# Substitutions in a minibinder against a putative soluble hydrogenase subunit

The binder covers a largely hydrophobic surface on a putative soluble hydrogenase subunit from Staphylococcaceae, formed by the helices near both ends of the target chain and their adjoining loops. The 79-residue minibinder meets it with helices 1 and 3. All structures and binding effects here are computed and would need experimental confirmation.

Target: MHNVTLSIKQVLKAALKALGLEIYGDEENEMKMVICIKIPNGVDDATFREGLLKHYGIEIAGSFGDLQGKIWRIGIMGYAVEKQNILTFLSVFSLYLAQQGVT

Starting design: DDDDDDEEIEKAIQRIIKAYLAVVRAIKSDSPSEEADYLEKKLEALRNGDFSSEDYKYILSIVLSIGSALLRLMRRLLQ

Co-folded model of the target and the binder:
């Protein structure tokens, strides 16, 4: 049995919740290197993701099927290797959410 | 008057401060330290106050400076 230690994933989840975003899913079925969040009301999924990539070079993934247009998937593999990217991501993501009218 | 654009920028900066506060508080919960306490207090002062009536560029520069210190703290404390 190994100890649970605070991880970059847990830190990123805490920050996303503080921004008013809702984490989707539960820990038992959660992919190890991905955080899923509910897309905020009033935001067009494809438009937001394309703009985030085009203007800021940050890519997040959408979902398929019944979850299409409802869930974003944020990959954290690079952040687990280079911790400095989590603060940059949070700064840019926060700014872009504000620009798109998310409260 | 002249504050519509400035107000949107201030709201965006407040969101960054809020995200950074969540990060430092998660770290404090796991690994309390005087540095984490100091960074939290600086962030709360920016969040709560008319921070010397400075424009957003100055406030952002302070936020980014705190972010650099927070990143260095994270590198020492997280796996």
């Amino acid at each position: 049995m190994h100890n649970v230690t605070l991880s970059i994933k847990q830190v990123l989840k805490a920050a996303l919740k503080a921004l008013g975003l809702e984490i989707y899913g539960d820990e038992e079925n959660e992919m190890k290197m991905v955080i899923c969040i509910k897309i905020p009301n009033g935001v067009d999924d494809a438009t937001f993701r394309e703009g985030l990539l085009k203007h800021y070079g940050i890519e997040i993934a959408g979902s398929f099927g019944d979850l299409q247009g409802k869930i974003w998937r944020i990959g954290i593999m690079g952040y687990a290797v280079e911790k400095q990217n989590i603060l940059t991501f949070l700064s840019v993501f926060s700014l872009y959410l504000a620009q798109q009218g998310v409260t | 008057d002249d504050d519509d654009d400035d107000e949107e920028i201030e709201k965006a900066i407040q969101r960054i401060i809020k995200a950074y506060l969540a990060v430092v508080r998660a770290i404090k919960s796991d690994s309390p330290s005087e540095e984490a306490d100091y960074l939290e207090k600086k962030l709360e002062a920016l969040r709560n106050g008319d921070f010397s009536s400075e424009d957003y560029k100055y406030i952002l520069s302070i936020v980014l400076s705190i972010g650099s210190a927070l990143l260095r703290l994270m590198r020492r404390l997280l796996q």

Each design modifies the running best, initially the starting design, and is compared with it.

## Design 1: A12->Q, Y38->E, L78->I

Versus the running best, this variant is probably the weaker binder, and it is dropped. Binder A12 (helix 1) originally rests against target L95, and L78 (helix 3) against target L6 and I8, while Y38 (helix 2) makes no lasting contact. The variant cannot be placed reliably, and no single substitution can be blamed.

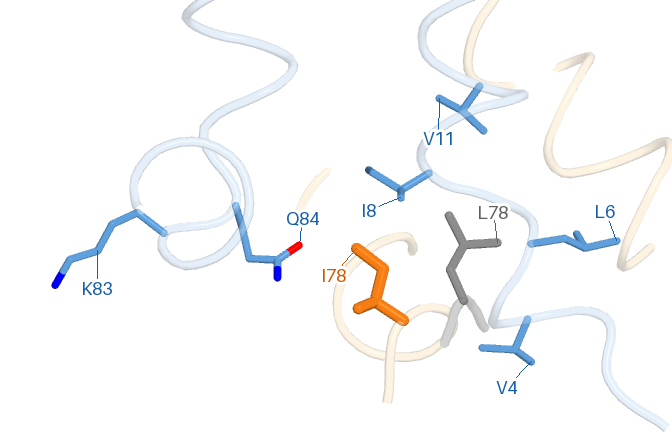
L78->I near target L6, I8 and V11, with the old side chain gray, the new one orange and target residues blue. Only one of the repeated predictions is pictured each time, with dashes for its possible hydrogen bonds; the text follows the consensus of the predictions, so the two can differ.

## Design 2: L71->I

The L71->I substitution compromises predicted affinity and is discarded. Binder L71, in helix 3, lies against target Q84 and L87. Isoleucine branches closer to the backbone and may fit differently, but its placement is too uncertain to tell.

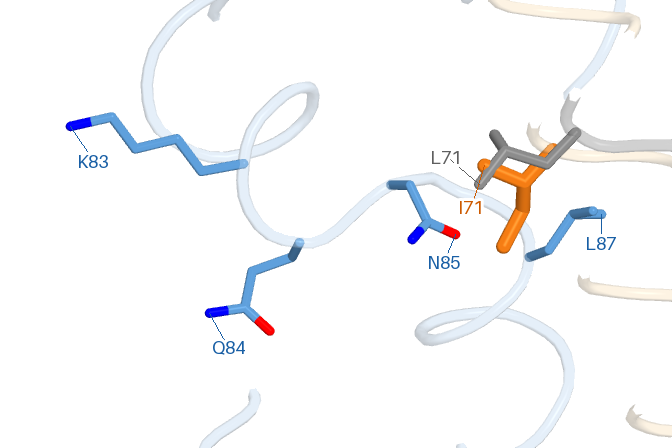
L71->I near target Q84 and L87.

## Design 3: R75->N

Predicted binding with R75->N improves, and the substitution is kept. In helix 3, arginine's hydrogen bond to target Q84 gives way to asparagine's faint contact with K83. The contacts do not explain the gain, though removing a positive charge near that lysine may help.

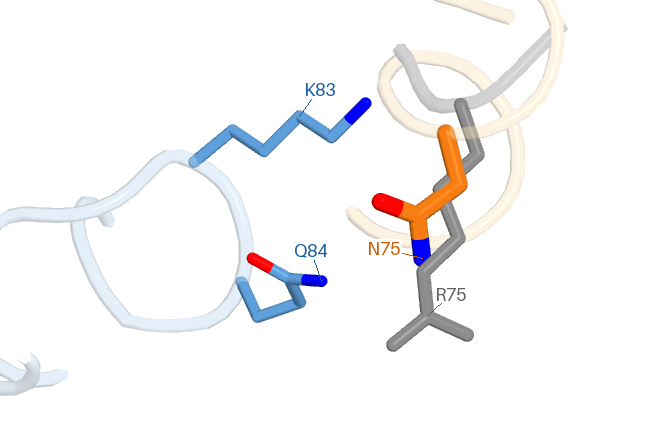
R75->N beside target K83 and Q84.

## Design 4: L78->I

Following L78->I alone, modelled binding is reduced, so leucine stays. In the running best, the backbone of binder L78 hydrogen-bonds to target K83. Isoleucine, which generally suits helices less well, may disturb this geometry, although no dependable binding mode emerges.

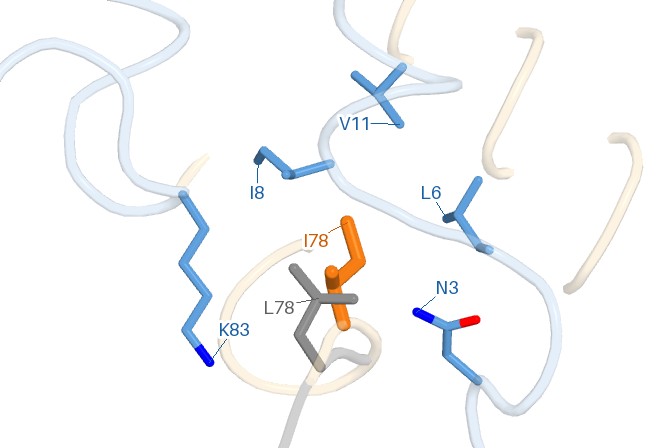
L78->I, laid onto the earlier design's pose, near target L6, I8 and K83.

## Design 5: E8->D

E8->D appears neutral for predicted binding and is not adopted. Binder E8, in helix 1, only grazes target Q99. The shorter aspartate keeps the charge and loses that contact, which apparently contributes little.

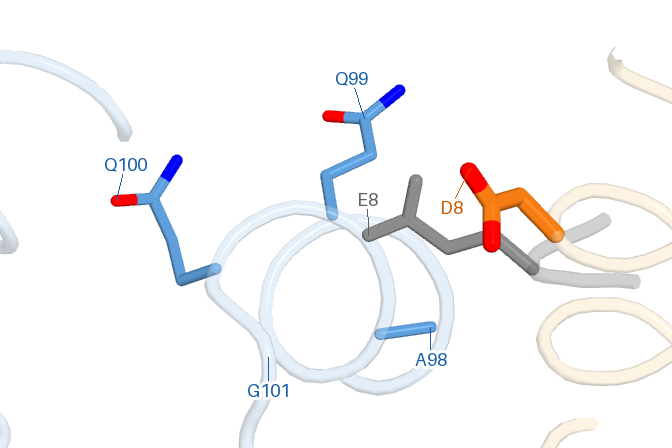
E8->D near target A98 and Q99.

## Design 6: D30->A

Upon D30->A, the complex is predicted to form less readily, and aspartate is retained. Binder D30, in helix 1, sits against target loop residue L6. Alanine removes the carboxylate and leaves the binder's position unresolved.

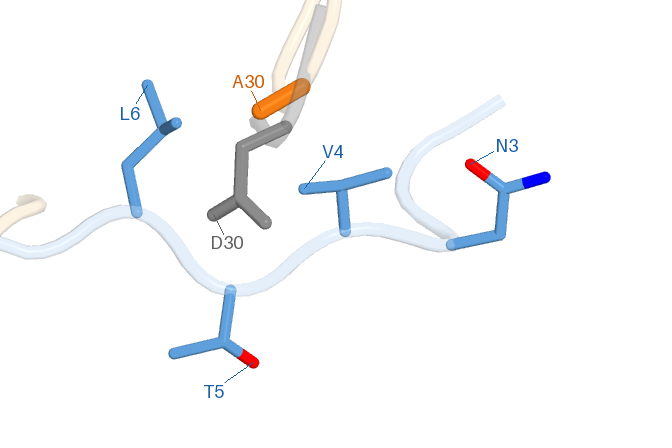
D30->A near target T5 and L6.

## Design 7: D30->K

Versus the running best, the D30->K variant is probably a much weaker binder, and it is rejected. Lysine puts a long, positive side chain at the position facing target L6, and no reliable arrangement results. Together with alanine, this suggests a preference for a short, acidic residue.

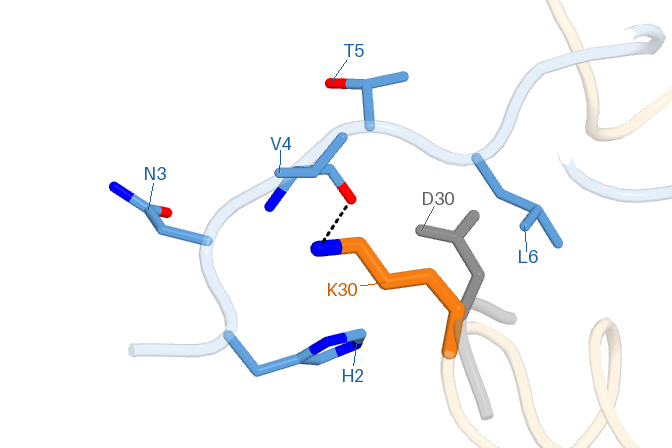
D30->K near target V4 and L6.

## Design 8: R15->N

The R15->N substitution greatly boosts predicted affinity and joins R75->N in the running best. Binder R15, in helix 1, hydrogen-bonds to the backbone of target T103. Asparagine instead nestles against L19 and S94, forming hydrogen bonds with S94 that involve both residues' backbones. Binder K11 gains contact with target A98, and L71 and M74 with K83, while M74 leaves I86. The compact amide plausibly lets helix 1 seat more closely.

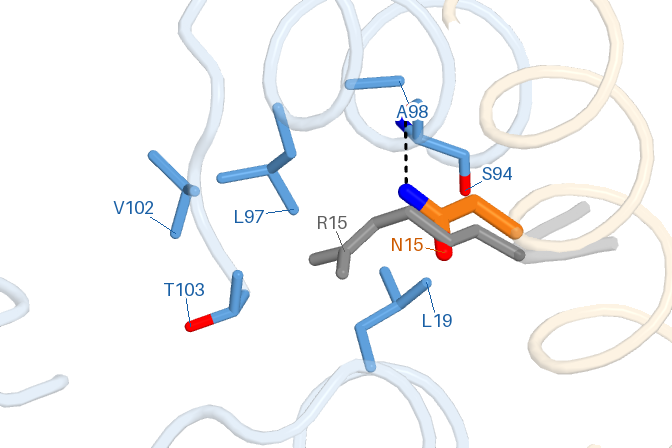
R15->N among target L19, S94 and T103.

## Design 9: A19->R, D30->S, L71->R

Predicted binding with these substitutions worsens sharply, and none is kept. Beforehand, binder A19 (helix 1) touches target L19, D30 touches L6, and L71 touches K83, Q84 and L87. The variant has no trustworthy placement. Bulky, charged arginines may suit these leucine-bearing sites poorly, but the individual effects are inseparable.

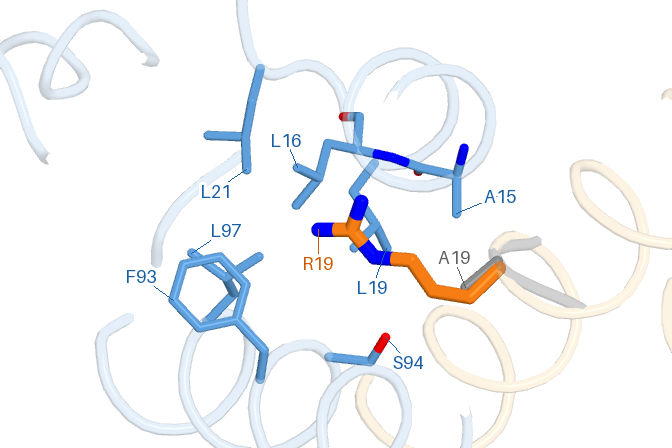
A19->R, laid onto the earlier design's pose, near target A15, L19 and S94.

## Design 10: N15->R, M74->L, L78->I

Following these substitutions, modelled binding is greatly reduced, and the running best stands. They replace binder N15 at target L19 and S94, M74 (helix 3) at K83 and L87, and L78 at L6 and V11. The new contacts are indeterminate. Arginine at 15 and isoleucine at 78 are each disfavored earlier, so the loss says little about M74->L.

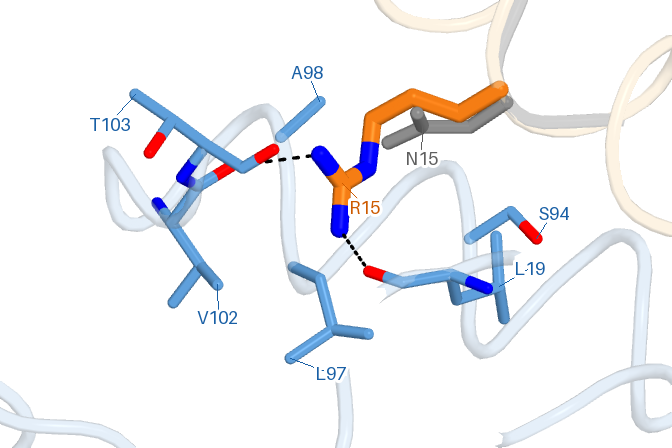
N15->R near target L19, S94 and T103.

## Design 11: D30->A

D30->A, now alongside N15, appears to hurt predicted binding severely and is again discarded. Alanine still touches target L6, but binder E8 and K11 lose target Q99 and A98. Aspartate may therefore help position the whole of helix 1.

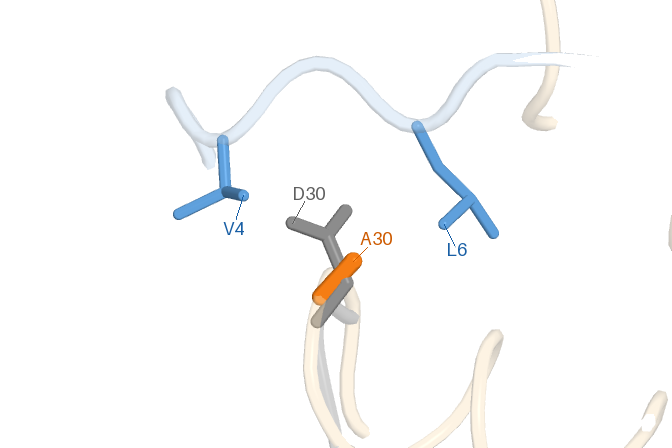
D30->A beside target V4 and L6.

## Design 12: A19->I

Upon A19->I, the complex is predicted to form far less readily, so alanine remains. Isoleucine keeps target L19 and adds L90, and binder M74 regains I86. However, binder N15 loses its packing and its bond to the backbone of target S94, and K11 loses A98. The extra bulk probably props helix 1 away from the target.

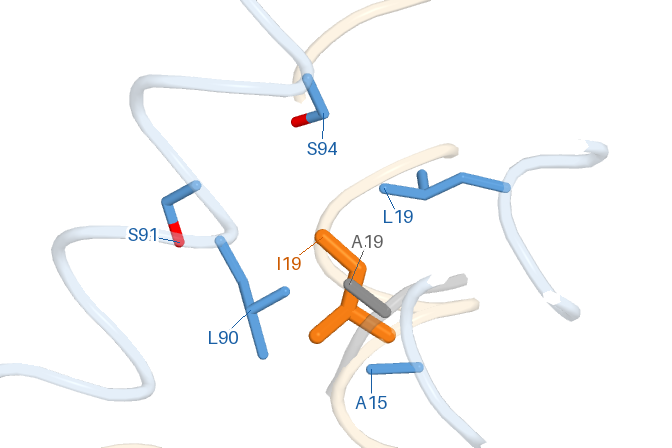
A19->I near target L19, L90 and S94.

## Design 13: V23->E, L70->V, M74->L

Versus the running best, this variant is probably a far weaker binder, and it is set aside. Binder V23 (helix 1) normally meets target V11, while L70 (helix 3) and M74 meet L87. The variant's position is uncertain. Burying glutamate against valine is a plausible cost, as is shortening L70, but neither is tested alone.

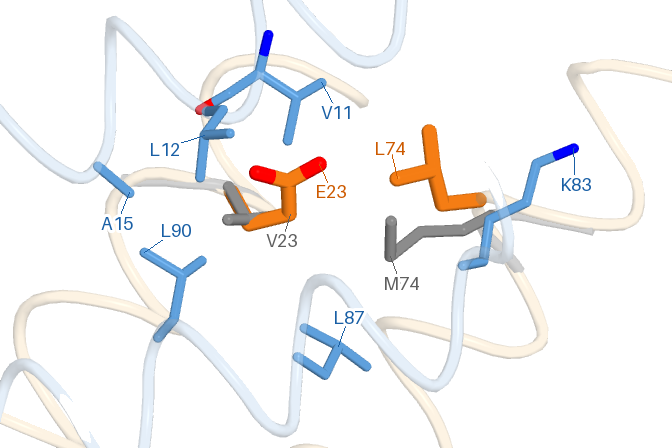
M74->L and V23->E, laid onto the earlier design's pose, near target V11, K83 and L87.

## Design 14: L71->I, L78->N, Q79->R

These substitutions spare predicted affinity but are not carried forward. Binder I71 keeps only target Q84, N78 trades L6 and V11 for a light touch on I8, and loop residue 79 loses its marginal contacts. Binder L77 newly reaches target L6 and I8, and M74 reaches I86, which may compensate.

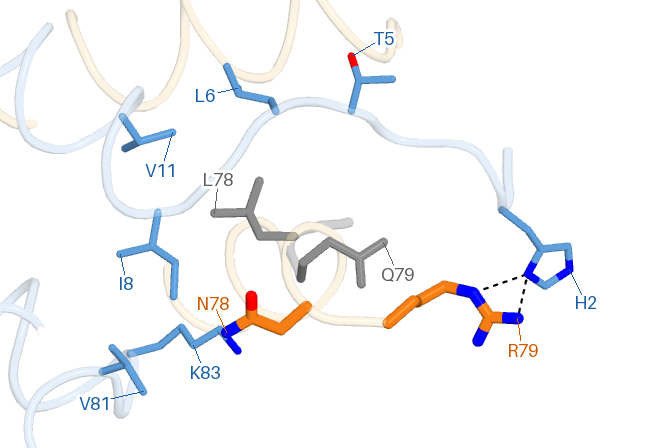
L78->N and Q79->R near target L6, I8 and K83.

## Design 15: A26->L

Predicted binding with A26->L holds, and the running best is unchanged. In helix 1, alanine skims target L6 and A14, whereas leucine lies against L6, Q10 and V11. Binder L78 also gains target S7. These gains seem offset by the loss of binder Y20's hydrogen bond to S91 and of the L71 and M74 contacts with K83.

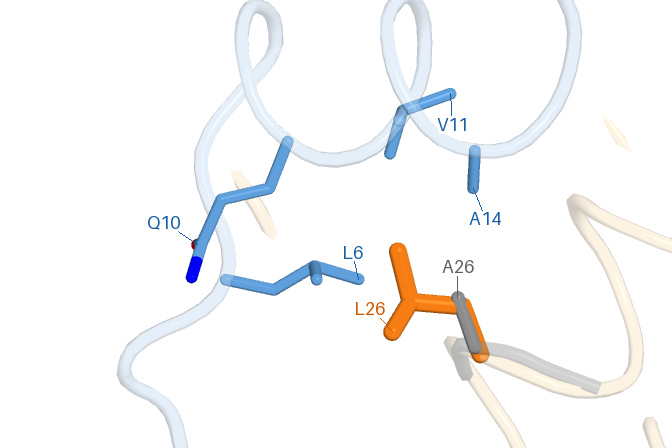
A26->L among target L6, Q10, V11 and A14.

## Design 16: L71->Q, M74->L, Q79->N

Following these substitutions, modelled binding is greatly enhanced, and all three are kept. Binder Q71 lies along target Q84, N85 and L87 and hydrogen-bonds to the backbone of K83, I86 and L87. Its amide can pair with backbone groups at this loop-to-helix junction, which leucine's side chain cannot do. Binder L74 shifts from K83 and L87 to hydrophobic V11 and I86, while N79 just brushes K83.

Binder Y20 switches its hydrogen bond from target S91 to the L87 backbone, V23 gains L87, L78 gains S7, and I27 loses L6. The gain belongs to the set, since no substitution is isolated.

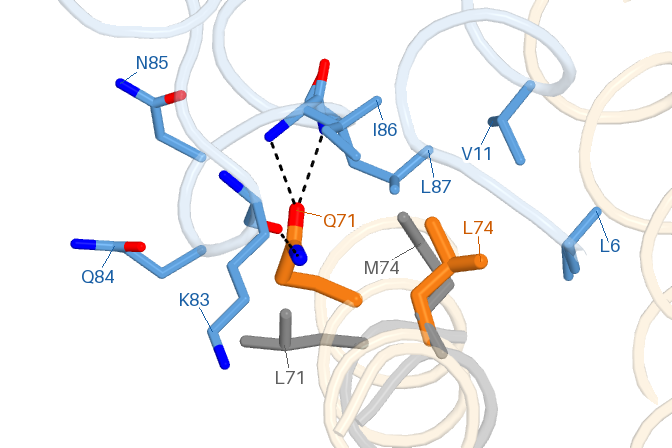
L71->Q and M74->L near target V11 and K83 through L87.

## The final design

The best design overall carries R15->N, L71->Q, M74->L, R75->N and Q79->N. It is predicted to bind far better than the start, with a confidently modelled interface.

Final design: DDDDDDEEIEKAIQNIIKAYLAVVRAIKSDSPSEEADYLEKKLEALRNGDFSSEDYKYILSIVLSIGSALQRLLNRLLN

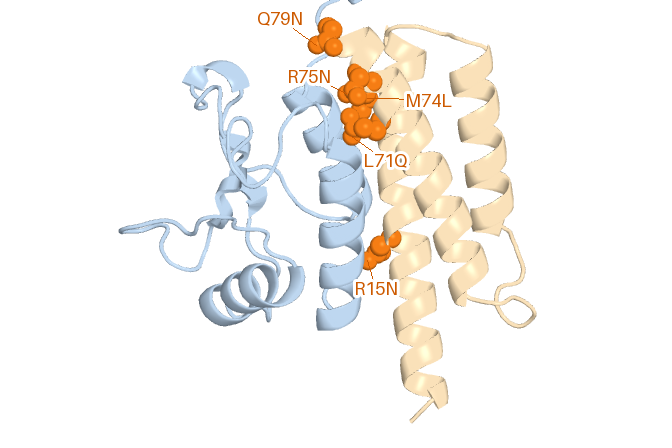
The final complex, with the target pale blue, the binder pale orange and side chains that differ from the start as orange spheres.

## What this target wants from a binder

The predictions favor a hydrophobic center flanked by neutral amides. The center places binder A12, I16, A19, Y20, V23, L70 and L74 against target V11, L19, I86, L87, S91 and L95. Position 19 does best small, and position 30 as aspartate beside target L6.

Asparagine is strongly favored over arginine at binder position 15, facing target S94, and is also preferred at 75. Glutamine at 71, bonding to the target backbone, and leucine at 74 are supported only in combination with N79.

The predictions disfavor isoleucine at 19, alanine or lysine at 30, and isoleucine as a lone change at 71 or 78. Charged residues at 19, 23 and 71 are suspect, though tested only in groups. Added bulk brings no predicted benefit where it displaces existing hydrogen bonds.